# Side-chain swaps in a minibinder against an Enhancer of rudimentary domain protein

The starting design was a helical minibinder of 63 residues, modelled against the strands of an Enhancer of rudimentary-domain-containing protein from Mucorales.

Target sequence: MTVHTILLTQKDQSPASRTYFDYETIASAMDNIAGLYEQKLQQENPRLGEIQYRAEDLFHFIDSHKEFVALVFDPSSSNYRPRDKEWIKQSLLRHFSNARSDPPQPRQQHQQQRSRGGGGYHRQSRRW

Starting binder: MSFTRSQIDEFFELLRRNRGRFSEETLAYIYEFVVPSSDGELAEELREEWREFLREWREARRR

Here is the predicted structure of the unmutated complex.
Amino acid sequence: MTVHTILLTQKDQSPASRTYFDYETIASAMDNIAGLYEQKLQQENPRLGEIQYRAEDLFHFIDSHKEFVALVFDPSSSNYRPRDKEWIKQSLLRHFSNARSDPPQPRQQHQQQRSRGGGGYHRQSRRW
Amino acid sequence: MSFTRSQIDEFFELLRRNRGRFSEETLAYIYEFVVPSSDGELAEELREEWREFLREWREARRR
């Protein structure tokens, strides 16, 4: 049983900024939503080696959109359910608190972190 | 990003493939997203595709 998710976004007031995505699972949808923000950060900061961001930064990115809606399949009703920005933020928190992408949570004081990779180095890190 | 003709086709194929999964509430969100605050040559094609999809959806639910 898959939780197919259709994401509808509009960046600004212009209808030309509309786009859509679909994902086979909610987990994939959450990864790709973070990926949209990470891609924006990479495009705006192409000369930086690693860009760290907080959950609040991603949430602000979502809030800045004119539209940001997830249509999430609900197996009990066999229908998509529209989910607003607040639901999506909570889903992101849940998703990434279970993920092993960045472990800085146990420390009260956060430090800027650089990753050293052999060849597949990623330029983004989450600090959640 | 603005829709191209192929994006319109792909979007409505997605909707039609899943047409048994939409409620009126969910269609209202999609309507606000695709409907005709759009300008340009492809705006009329979007409206036409929406009308045809909605007709098909209504027929499926009536049965």

All structures and effects on binding were computational predictions, not measurements.

The binder's N-terminal loop lay beside target A16. On helix 1, F11 and L14 covered target Y20, while R21 reached target F73 and Y80. Helix 2 crossed target L71 and P82, setting F33 against target L8 and R18. Each round modified the reference, meaning the best design so far. Residues not marked as the target's belong to the binder.

## Helix 1 and the adjoining loop

The L14→I variant, built from the starting design, was predicted to be the stronger binder and became the reference. Isoleucine kept leucine's packing against target I6 and D22 but left target Y20, while F11 gained target L8. Branching nearer the backbone may have seated helix 1 better.

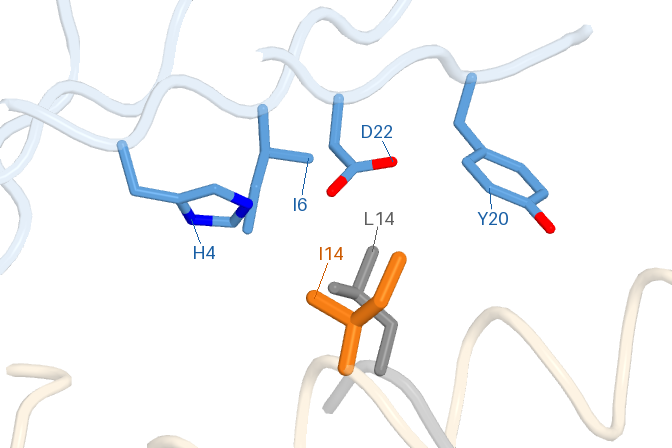
L14→I near target H4, I6, Y20 and D22, with the old side chain gray, the new orange and target residues blue. Throughout, dashed lines are the polar contacts of just the one model drawn; only those that persist from model to model count as bonds in the text.

The binder carrying R17→H + F22→I fell far short of the reference in predicted binding. R17 had only grazed target D22, whereas F22 had rested against target Y80. Losing that aromatic pairing is a plausible cause, but the variant could not be placed reliably and neither swap was isolated.

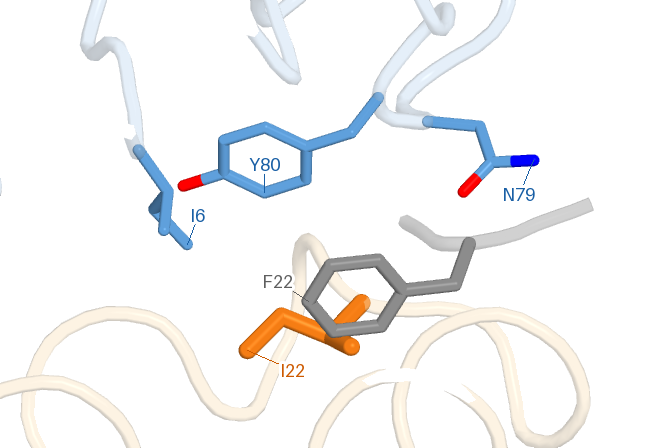
F22→I beside target I6, N79 and Y80.

Once I14→N + F22→E + F33→Q was made, the modelled interaction was severely undermined, leaving no dependable pose. Polar groups replaced side chains that had covered target I6, Y80 and L8, respectively, probably removing too much hydrophobic surface together.

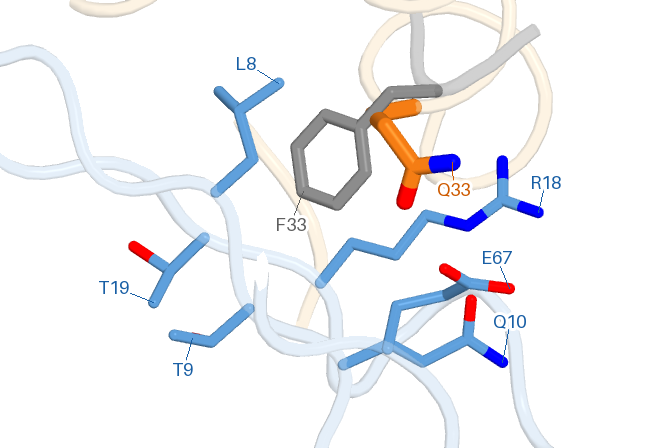
F33→Q, overlaid on the earlier design's pose, near target L8, T9, R18 and T19.

Built from the reference, Q7→E + R21→Q + F22→W was a much weaker predicted binder. E7 lost a backbone hydrogen bond to target Y20. Q21 still met target F73 and S78 but released target Y80, and although W22 reached target I6 and Y80, this evidently did not compensate.

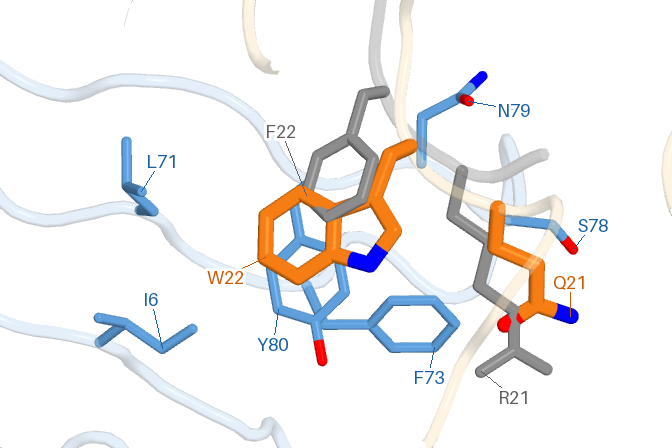
R21→Q + F22→W among target I6, F73, S78 and Y80.

With R21→G alone, the binder greatly underperformed the reference in the predictions. Glycine preserved the backbone hydrogen bond with target Y80 but surrendered arginine's packing against target F73, S78 and Y80. Helix 2 also lost touch with target P82. The side chain itself therefore appeared to anchor this region.

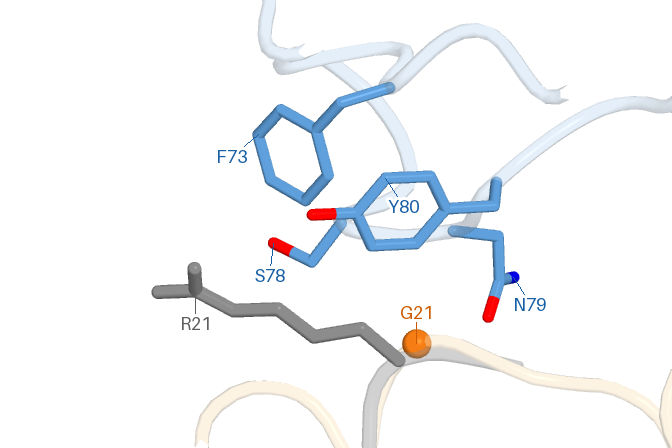
R21→G facing target F73, S78, N79 and Y80.

After F11→I + R21→M, the computed interaction was sharply weakened. F11 had lain against target L8 and Y20, and R21 against target F73 and Y80. Both replacements lack a flat group to lay on aromatic rings, though without a trustworthy pose this explanation remained tentative.

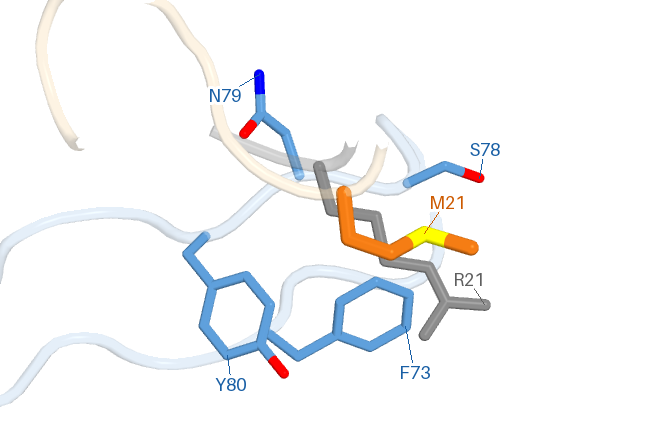
R21→M near target F73, S78, N79 and Y80.

## The interface edges and the aromatic patch

The R61→E variant was predicted to bind more weakly than the reference. On helix 3, arginine had hydrogen-bonded to target N79, whereas glutamate found no lasting partner. I14 also lost its packing, suggesting that this peripheral charge reversal affected how the whole binder sat.

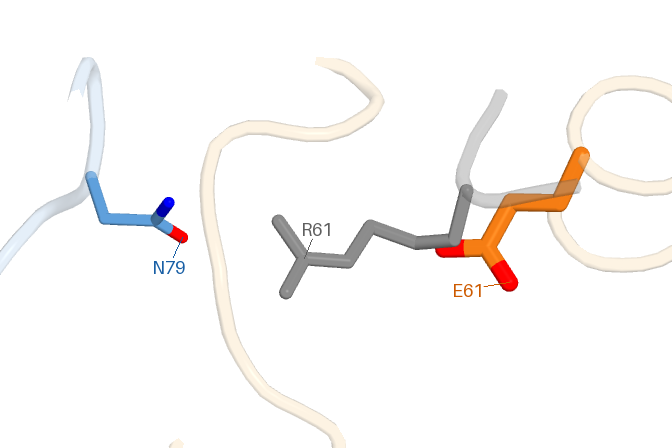
R61→E beside target N79.

Carrying F3→K + N18→D + E32→K, the binder trailed the reference in modelled binding. K3 abandoned the packing against target T19 and Y20, while D18 kept the hydrogen bond to target Y80. K32 formed a salt bridge with target E67, perhaps too little to offset a loosened N-terminal loop.

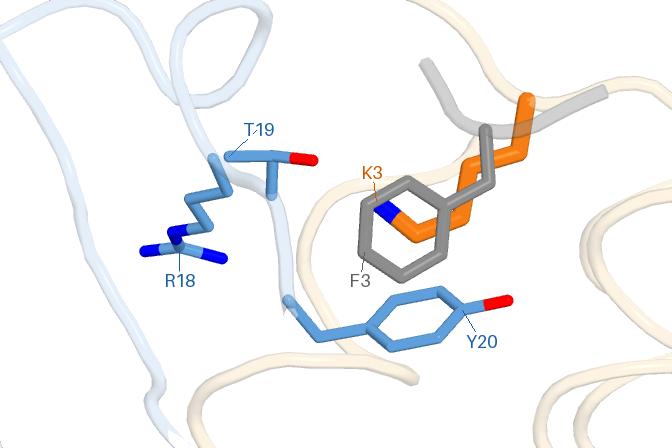
F3→K alongside target R18, T19 and Y20.

With R17→S + R21→S in place, the predicted interaction deteriorated greatly. Position 17 lost only a marginal contact with target D22. S21 still touched target F73 and Y80 and hydrogen-bonded to the backbone of target S78, but probably covered the rings too sparsely. As with glycine, T26 lost its hydrogen bond to target Y80.

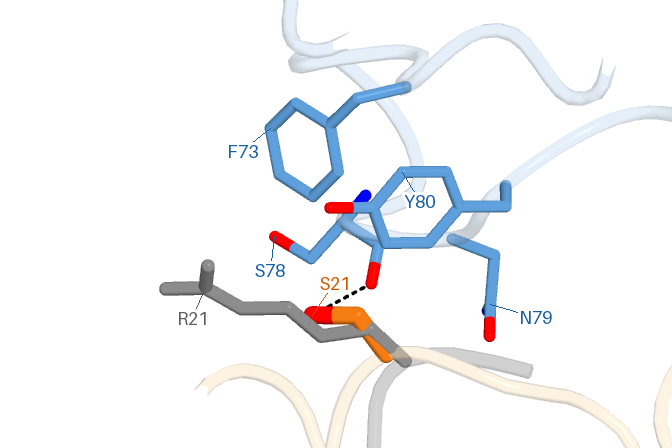
R21→S against target F73, S78, N79 and Y80.

## The N-terminal loop and the two helical faces

The S2→G + Y29→L variant emerged as the stronger predicted binder and was carried forward. G2 gave up a hydrogen bond to target A16, and L29, on helix 2, retained target V69 while leaving target P82. These lost contacts did not explain the improvement.

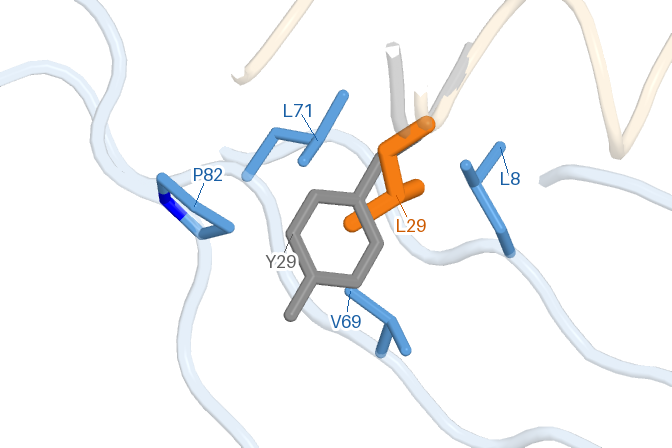
Y29→L among target L8, V69, L71 and P82.

The binder bearing G2→W + F11→W + T26→L was computed to perform far below this new reference, with no reliable placement. G2 had skimmed target A16, F11 had contacted target L8 and Y20, and T26 had met target L71. Every swap added bulk, so crowding was possible, though its location was unresolved.

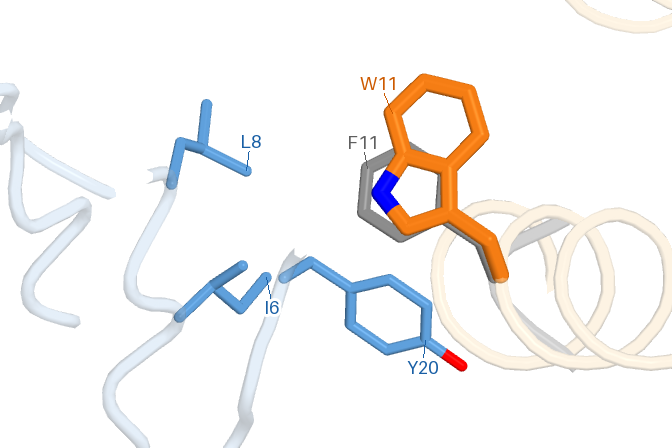
F11→W, superimposed on the earlier design's pose, with target I6, L8 and Y20.

Once E10→Y + R21→Y + E32→A was made, predicted binding was roughly preserved, and the reference was retained. Y10 went beyond glutamate's glancing contact, packing against target Y20 and hydrogen-bonding to target D22. A32 kept the backbone bond to target R18. Y21 reproduced arginine's contacts, suggesting that another large, flat group could serve, although the accompanying swaps might have masked a cost.

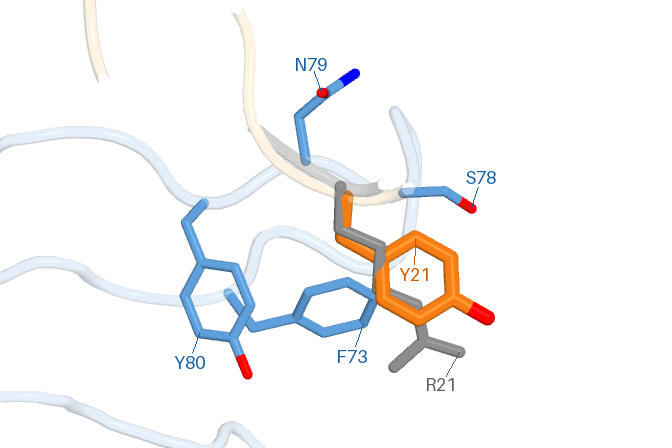
R21→Y beside target F73, S78, N79 and Y80.

The M1→Q + F3→L + E10→R variant was predicted to bind more strongly and became the reference. Position 1 remained marginal, and L3 held target T19 while releasing target R18 and Y20. R10 gained a hydrogen bond to target Y20 and a salt bridge with target D22. A positive charge should suit that acidic neighbour better than glutamate did, but its contribution was not isolated.

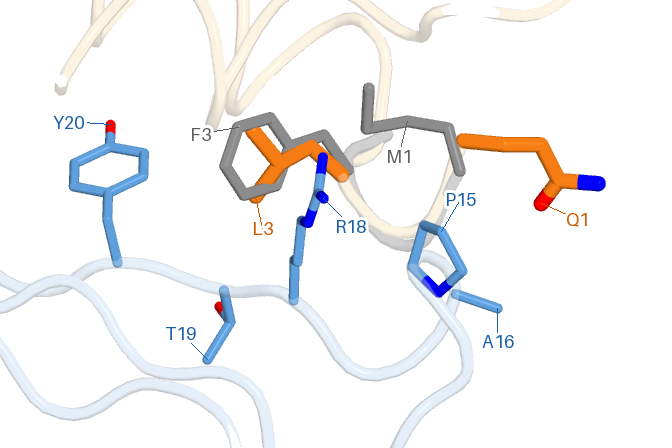
F3→L + M1→Q near target P15, A16, R18, T19 and Y20.

## The surface around target Y80

With N18→H + T26→I + P36→A, the binder outperformed the reference in predicted binding, and all three swaps were kept. Position 18 moved from target Y80 to target H4, and position 26 from target L71 to target Y80 and P82, whose rings suit a hydrophobic partner. Nearby, S23 gained hydrogen bonds to target N79. Position 36 made no stable contact before or after, though removing proline may have steadied helix 2.

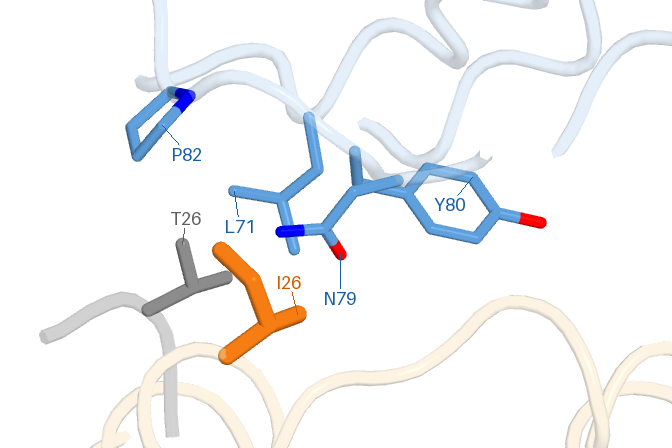
T26→I among target L71, N79, Y80 and P82.

Introducing Q7→D + R21→G severely undermined the modelled interaction. D7 lost the backbone hydrogen bond to target Y20. G21 gained one with target Y80 but no longer covered target F73 and Y80, echoing the earlier glycine swap.

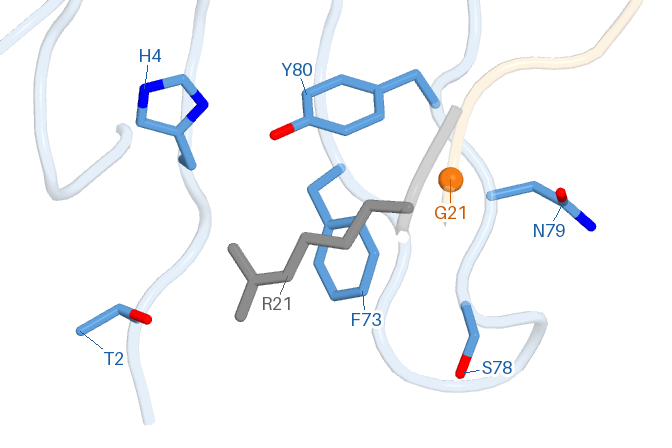
R21→G with target H4, F73, N79 and Y80.

Built from the same reference, R21→Q + F22→V + I26→Y was a far weaker predicted binder and had no credible pose. All three original side chains had leaned on target Y80, so changing them together may have dismantled the packing around that ring.

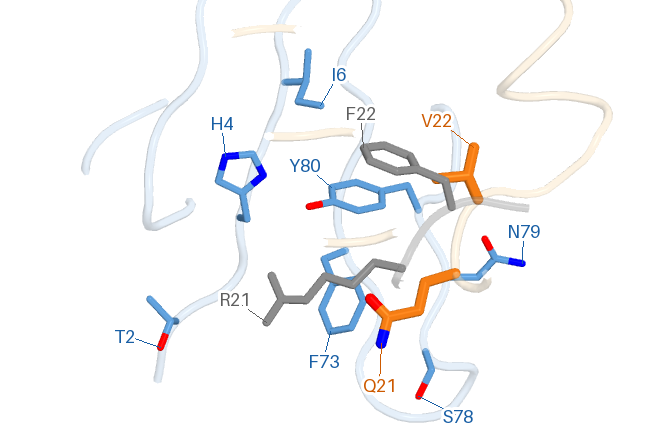
R21→Q + F22→V near target I6, F73 and Y80.

Carrying only R21→G, the binder again fell far behind the reference in computed binding. Packing from position 21 onto target F73 and Y80 vanished, as did the bonds between S23 and target N79. A new backbone bond with target Y80 apparently could not replace the side chain.

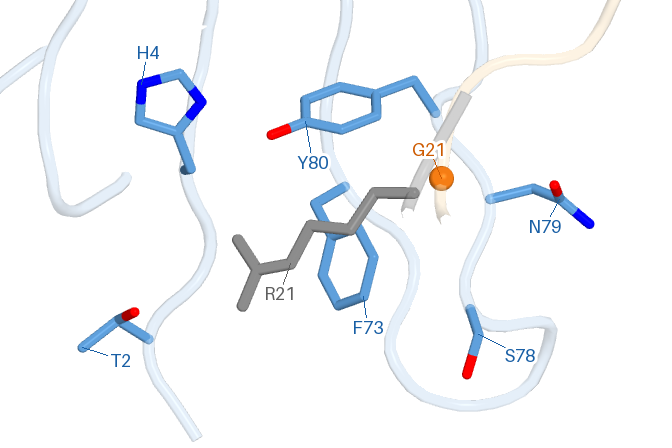
R21→G beside target F73, S78, N79 and Y80.

## What the target wants from a binder

The best design combined M1→Q + S2→G + F3→L + E10→R + L14→I + N18→H + T26→I + Y29→L + P36→A. Its interface was confidently modelled, and its predicted binding far exceeded that of the start.

Final binder: QGLTRSQIDRFFEILRRHRGRFSEEILALIYEFVVASSDGELAEELREEWREFLREWREARRR

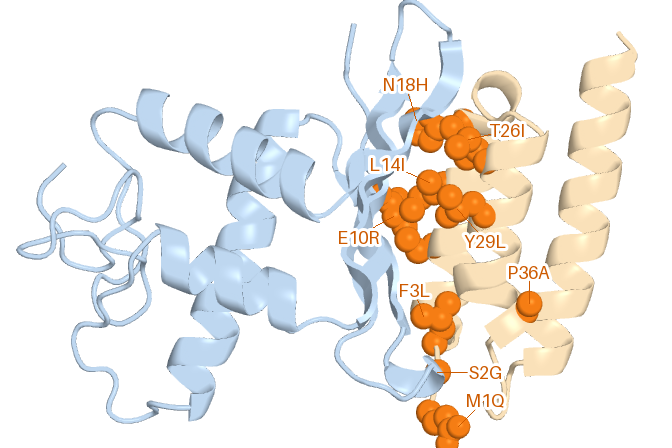
The final complex, with the target pale blue, the binder pale orange and side chains that differ from the start as orange spheres.

The predictions most clearly favored a large, flat-ended side chain at binder position 21, over target F73 and Y80: arginine, or possibly tyrosine. They also favored isoleucine over leucine at 14 and arginine over glutamate at 61.

Less directly, combined swaps supported keeping phenylalanine at 11, 22 and 33, against target Y20, Y80 and L8, respectively. They also pointed to aliphatic residues at 3, 26 and 29, and a positive charge at 10 facing target D22. The predictions argued against shrinking position 21, making the hydrophobic contacts polar, or adding bulk at several interface positions at once.